Mutating an antibody Fv against a NIPSNAP family protein

The target was a NIPSNAP family protein from Micrococcales, possibly a single domain of it: MTSELRTYTATPGKMDALMARFRDHTINLFIEHNMKSLGYWTPVGSPEVLIYLLEHDGDPKANWAAFGTDQRWIDTKAASETEGSLTAKIEAVLLEATDLYPLAEAK

The starting antibody paired these heavy and light variable domains: VH: QVQLQESGPGLVKPSETLSLTCAVSGYSISSLYSWGWIRQPPGKGLEWIGSIIYDGDTNYNPSLKSRVTISVDTSKNQFSLKLSSVTAADTAVYYCAGGENLYYYFDNWGQGTLVTVSS VL: QSVLTQPPSVSAAPGQKVTISCSGSSSNIGFYDVSWYQQLPGTAPKLLIYDSNKRASGIPDRFSGSKSGTSATLGITGLQTGDEADYYCGTGALGERIVFGGGTKLEIK

The site included a helical surface (K61, W64 and K77), strand residues (E4, R6 and the stretch around K89) and the loop residue P12. Numbering is sequential along each chain and follows no antibody scheme. Every structure and binding effect below was computed rather than measured.

Variant 1. Heavy Y104G + light R55P + light E96Q removed a CDR-H3 tyrosine that lay against target K89 and hydrogen-bonded to the backbone of A88 and I90; neither light residue had a steady contact. Binding was predicted to weaken, and the starting design remained the parent, the best design so far. No reliable pose emerged. Losing the tyrosine was a plausible cause, though the proline could also have distorted its loop.

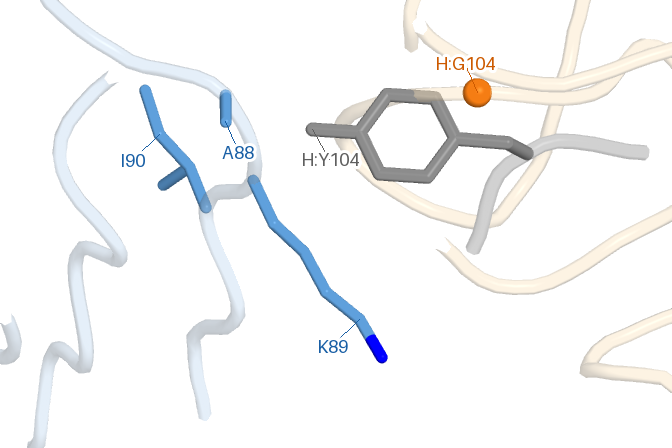
Heavy Y104G near target A88, K89 and I90, with old side chains in gray, new ones in orange and target residues in blue. Dashes in these pictures mark polar contacts in a single prediction; the discussion ignores those that don't recur across predictions.

Variant 2. In heavy S34G + G56W + E100T, only G56 had reached the target, grazing G68. The set was predicted to strengthen binding and became the parent. Heavy W56 rested on target A65 and G68, while the other two made no steady contact. Small helix residues probably left room for the broad indole ring, although its contribution was not isolated.

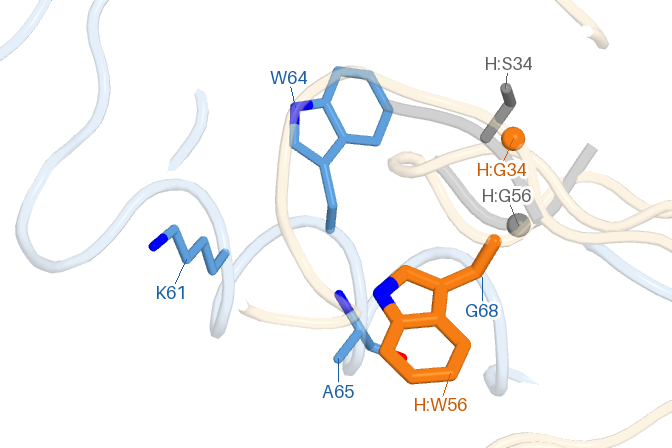
Heavy G56W and S34G with target K61, W64, A65 and G68.

Variant 3. Heavy Y103F took the hydroxyl from a CDR-H3 tyrosine that had no lasting target contact in this parent. The mutation was predicted to weaken binding and was dropped. The complex could not be placed with confidence, and the contacts offered no explanation.

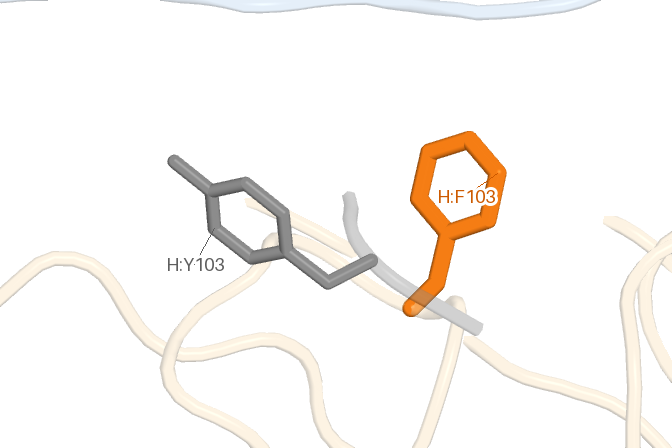
Heavy Y103F, overlaid on the parent's pose.

Variant 4. Heavy S31R + light Y32T + light L94F changed a serine that skimmed target K61, a leucine against target P12, and a tyrosine that lay on target A88 and K89 and hydrogen-bonded to the A88 backbone. Predicted binding weakened greatly, so the parent stood. No dependable pose was found. Threonine may have been too short to replace the tyrosine, or the larger residues may have crowded the interface.

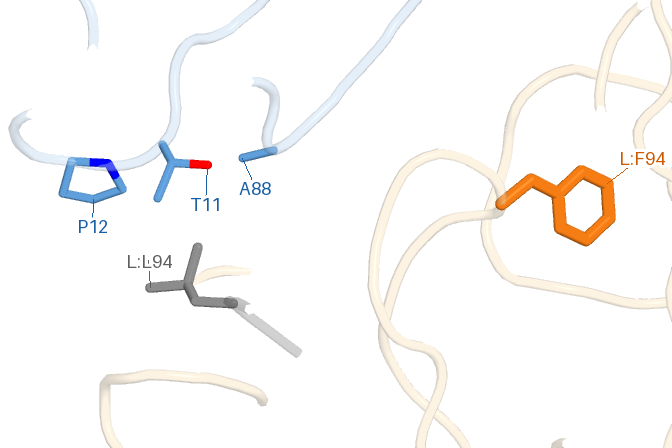
Light L94F, overlaid on the parent's pose, near target T11, P12 and A88.

Variant 5. Heavy I53H replaced a CDR-H2 isoleucine that only brushed target I90. This single mutation was predicted to strengthen binding greatly and was carried forward. The histidine made no steady target contact, and heavy S30 lost its contact with target K61, so the contacts did not explain the gain. An effect on the loop's shape was one possibility.

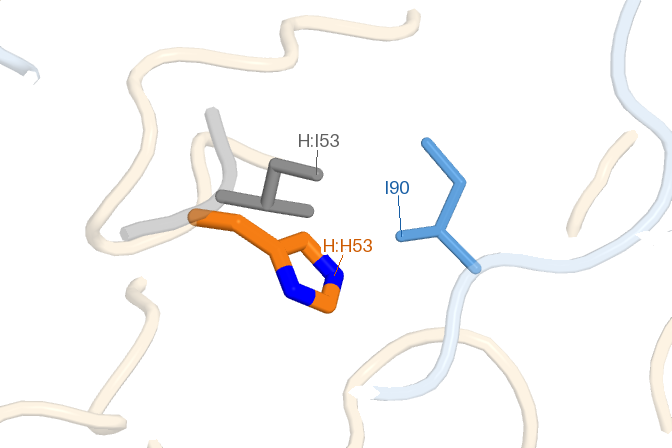
Heavy I53H beside target I90.

Variant 6. Heavy I29D + D57N + Y103F altered an isoleucine with no steady contact, an aspartate salt-bridged to target K77, and a tyrosine that now leaned on target I90. Together they were predicted to strengthen binding, giving a new parent. Heavy D29 made a backbone hydrogen bond to target K61, N57 grazed target K77 and I90, and F103 had no steady partner. Light E96 gained hydrogen bonds to target S85 and T87 as light R97 lost its own in that region. These new bonds may have outweighed the lost salt bridge and any cost of Y103F, which had been unfavorable alone.

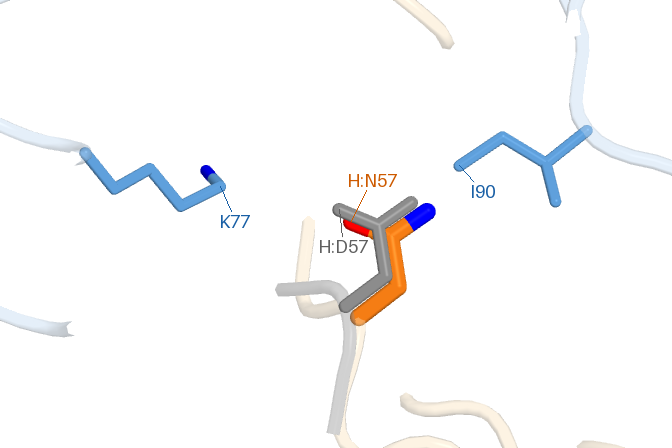
Heavy D57N with target K77 and I90.

Variant 7. Heavy S30N + D55R + Y104G replaced a serine without steady contacts, an aspartate that salt-bridged target R6 and lay against W64, and the tyrosine on target K89. Binding was predicted to weaken sharply, and the set was discarded. There was no trustworthy pose. An arginine facing target R6 would likely be repelled, and the missing tyrosine could have added to the loss.

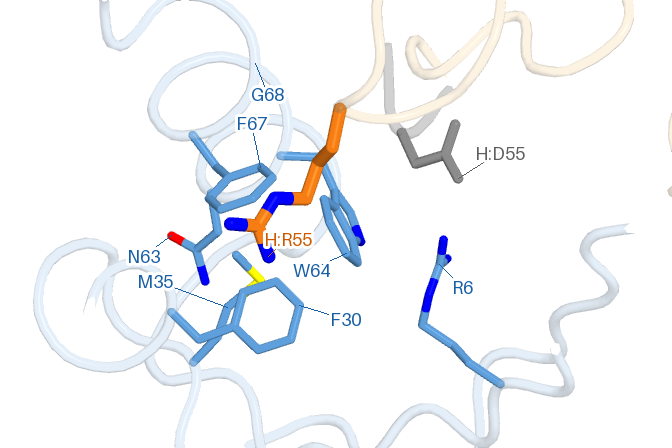
Heavy D55R, overlaid on the parent's pose, among target residues including R6, W64 and F67.

Variant 8. Heavy W56T + light F31N + light E96Q changed the tryptophan covering target W64, A65, G68 and T69, the phenylalanine on target T9, P12 and A88, and the glutamate bonded to target S85 and T87. The prediction was much weaker binding, and the parent was kept. Light Q96 preserved the hydrogen bonds, but heavy T56 and light N31 scarcely reached the target, pointing to the lost aromatic surfaces as the likelier cause.

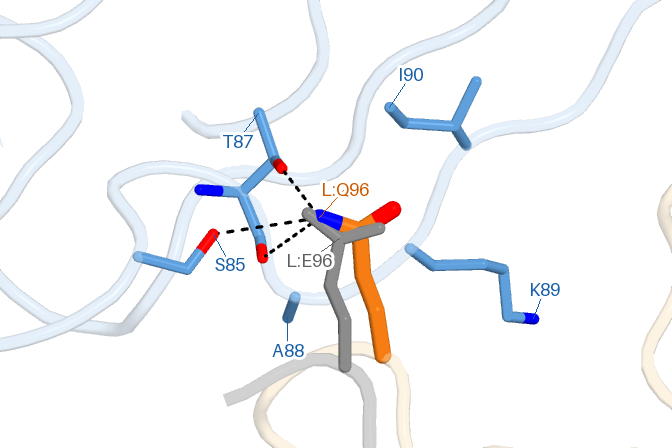
Light E96Q with target S85, T87 and I90.

Variant 9. Heavy L32M exchanged a CDR-H1 leucine that had no steady target contact. Predicted binding was essentially unchanged, and the leucine stayed. The methionine reached target L94, but this added hydrophobic contact apparently brought little.

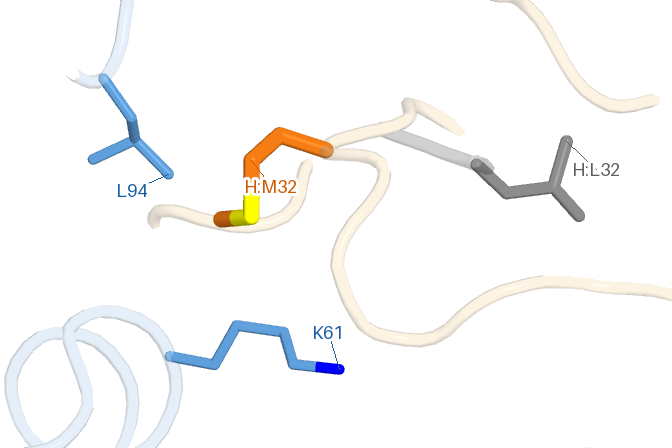
Heavy L32M near target K61 and L94, with the parent overlaid on the variant's pose.

Variant 10. Heavy D29I + heavy W56G + light Y32F changed the residue bonded to target K61, the tryptophan on the helix, and the tyrosine bonded to the target A88 backbone. The combination was predicted to weaken binding greatly and was not kept. Both heavy positions lost their contacts, while light F32 kept its packing without the hydrogen bond. New contacts from heavy Y33 to target V93 and L94, and from heavy Y54 to target A92, evidently did not compensate.

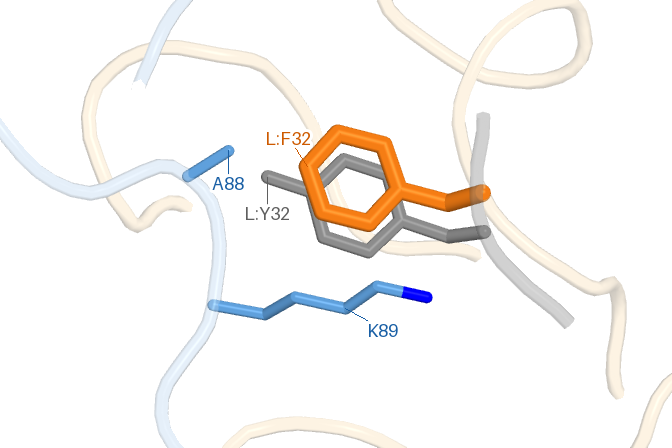
Light Y32F against target A88 and K89.

Variant 11. Heavy D29I + light Y32F + light E96L put nonpolar residues at positions that hydrogen-bonded to target K61, A88, and S85 and T87, respectively. Binding was predicted to weaken substantially, leaving the parent in place. Those bonds all vanished, as did the contact of light F31 with target P12. Light F32 still touched target K89, light L96 lay on target T87, K89 and I90, and heavy L32 gained a backbone bond to target K61. Hydrophobic contact seemed a poor substitute for the polar bonds.

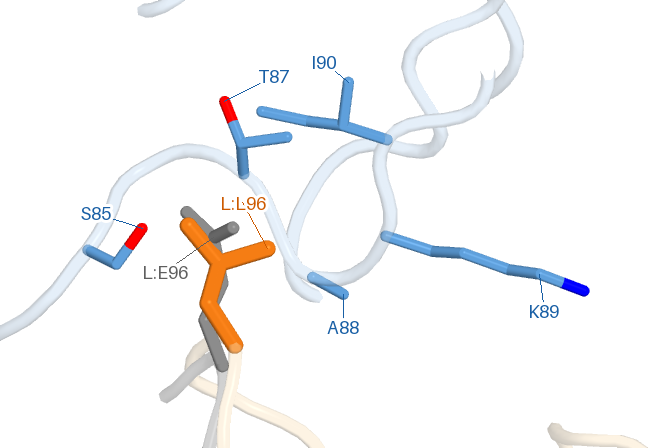
Light E96L with target S85, T87, K89 and I90.

Variant 12. Heavy D55N + light L94K + light E96F changed the partners of target R6, P12, and S85 and T87, in that order. Far weaker binding was predicted, and the parent remained. With no reliable pose, the cause was uncertain: asparagine lacked the charge for a salt bridge, lysine brought charge to a nonpolar contact, and the phenyl ring could not replace the hydrogen bonds.

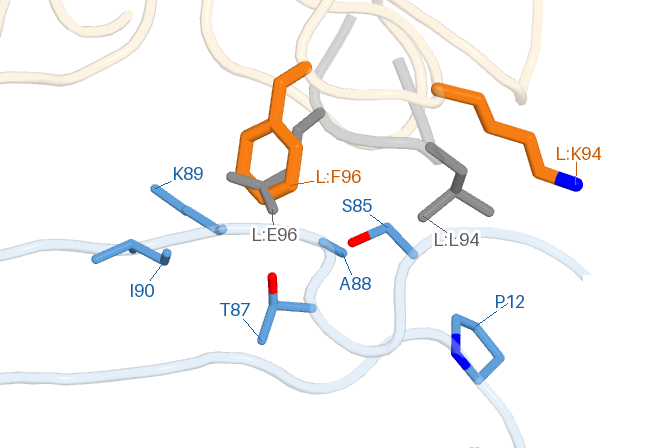
Light E96F and L94K, overlaid on the parent's pose, near target P12, S85 and T87.

Variant 13. Heavy Y33I replaced a CDR-H1 tyrosine with no persistent target contact. It left predicted binding about the same and was not adopted. Isoleucine made no steady contact either, suggesting that the interface did not depend on this ring.

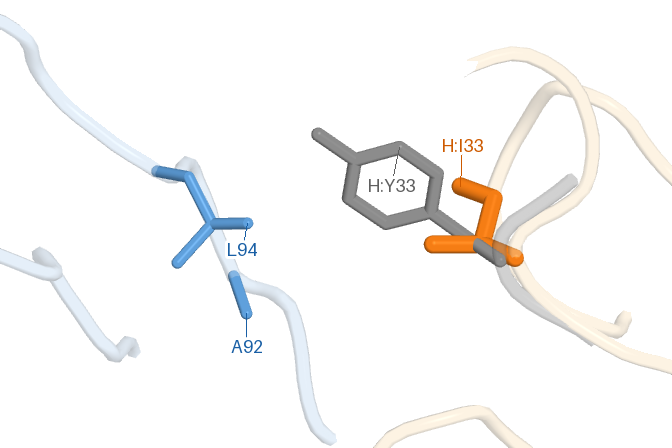
Heavy Y33I near target A92 and L94.

Variant 14. Heavy D55F + W56T + N57E rewrote the CDR-H2 stretch that paired with target R6, covered the helix and grazed K77 and I90. It was predicted to weaken binding greatly and was set aside. Heavy F55 met target E4, W64 and L94 and made a backbone bond to R6, while heavy E57 touched target K77. However, heavy T56 made only glancing contacts, and heavy Y54 lost target E4. The new packing probably could not repay the lost salt bridge and helix coverage.

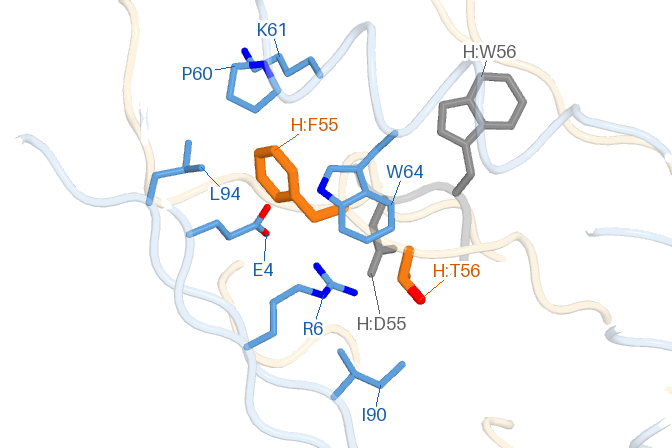
Heavy D55F and W56T with target E4, R6, W64 and L94.

Variant 15. Heavy Y54L replaced a tyrosine that hydrogen-bonded to target E4 and nestled against E4, K61 and W64. Binding was predicted to weaken, so the tyrosine was retained. Leucine merely brushed target W64, presumably lacking both the ring's reach and its hydroxyl.

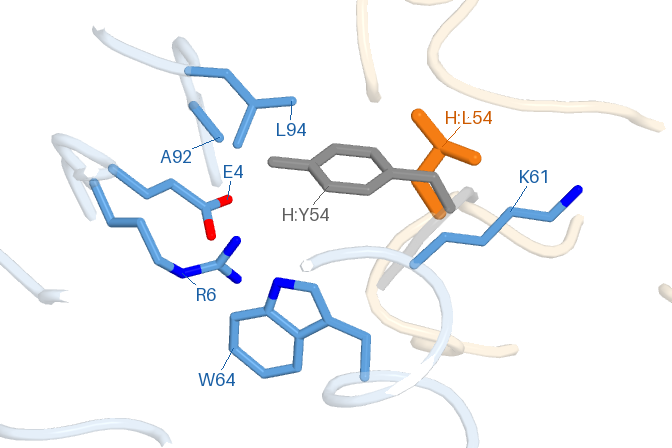
Heavy Y54L with target E4, K61 and W64.

Variant 16. Heavy D55G removed the side chain that salt-bridged target R6 and touched W64. This alone was predicted to weaken binding greatly, and the parent stood. Glycine only skimmed target W64 and G68, heavy Y54 lost target E4, heavy W56 lost target T69, and light E96 came near the like-charged target E81. The aspartate thus appeared to position its neighbors as well as supply a charge.

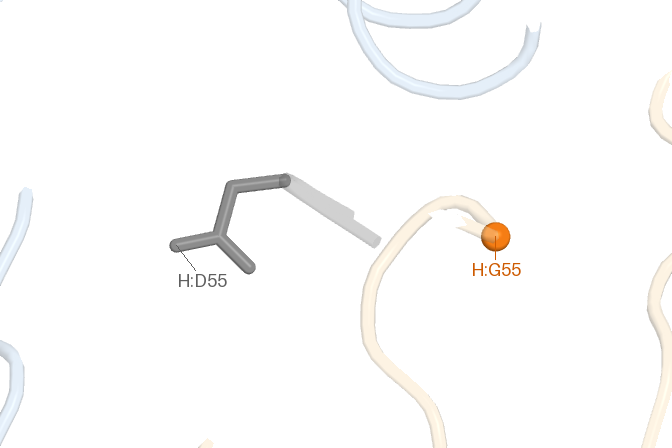
Heavy D55G, with the parent overlaid on the variant's pose.

The best design was variant 6, predicted to bind far more strongly than the start. It carried heavy I29D + S34G + I53H + G56W + D57N + E100T + Y103F and an unchanged light chain: VH: QVQLQESGPGLVKPSETLSLTCAVSGYSDSSLYGWGWIRQPPGKGLEWIGSIHYDWNTNYNPSLKSRVTISVDTSKNQFSLKLSSVTAADTAVYYCAGGTNLFYYFDNWGQGTLVTVSS VL: QSVLTQPPSVSAAPGQKVTISCSGSSSNIGFYDVSWYQQLPGTAPKLLIYDSNKRASGIPDRFSGSKSGTSATLGITGLQTGDEADYYCGTGALGERIVFGGGTKLEIK

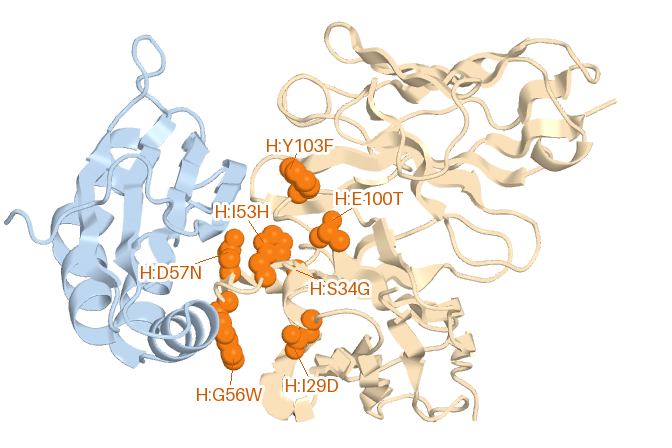
The final complex, with the target in pale blue, the antibody in pale orange and side chains that differ from the start as orange spheres.

Against this target, the predictions favored a CDR-H2 with tyrosine at heavy 54 for target E4 and W64, aspartate at heavy 55 for target R6, and a broad aromatic at heavy 56 over the helix. Single mutations supported the first two, as well as histidine at heavy 53 despite its lack of steady contacts.

On the less direct evidence of combined mutations, they favored aromatics at heavy 104 and light 31 and 32 around target A88 and K89, leucine at light 94 against target P12, a hydrogen-bonding side chain at light 96 for target S85 and T87, and aspartate at heavy 29 near target K61. Heavy 32 and 33 tolerated the hydrophobic swaps tried. The predictions disfavored removing or reversing the charge facing target R6, shrinking the interface aromatics, and trading hydrogen bonds for nonpolar bulk.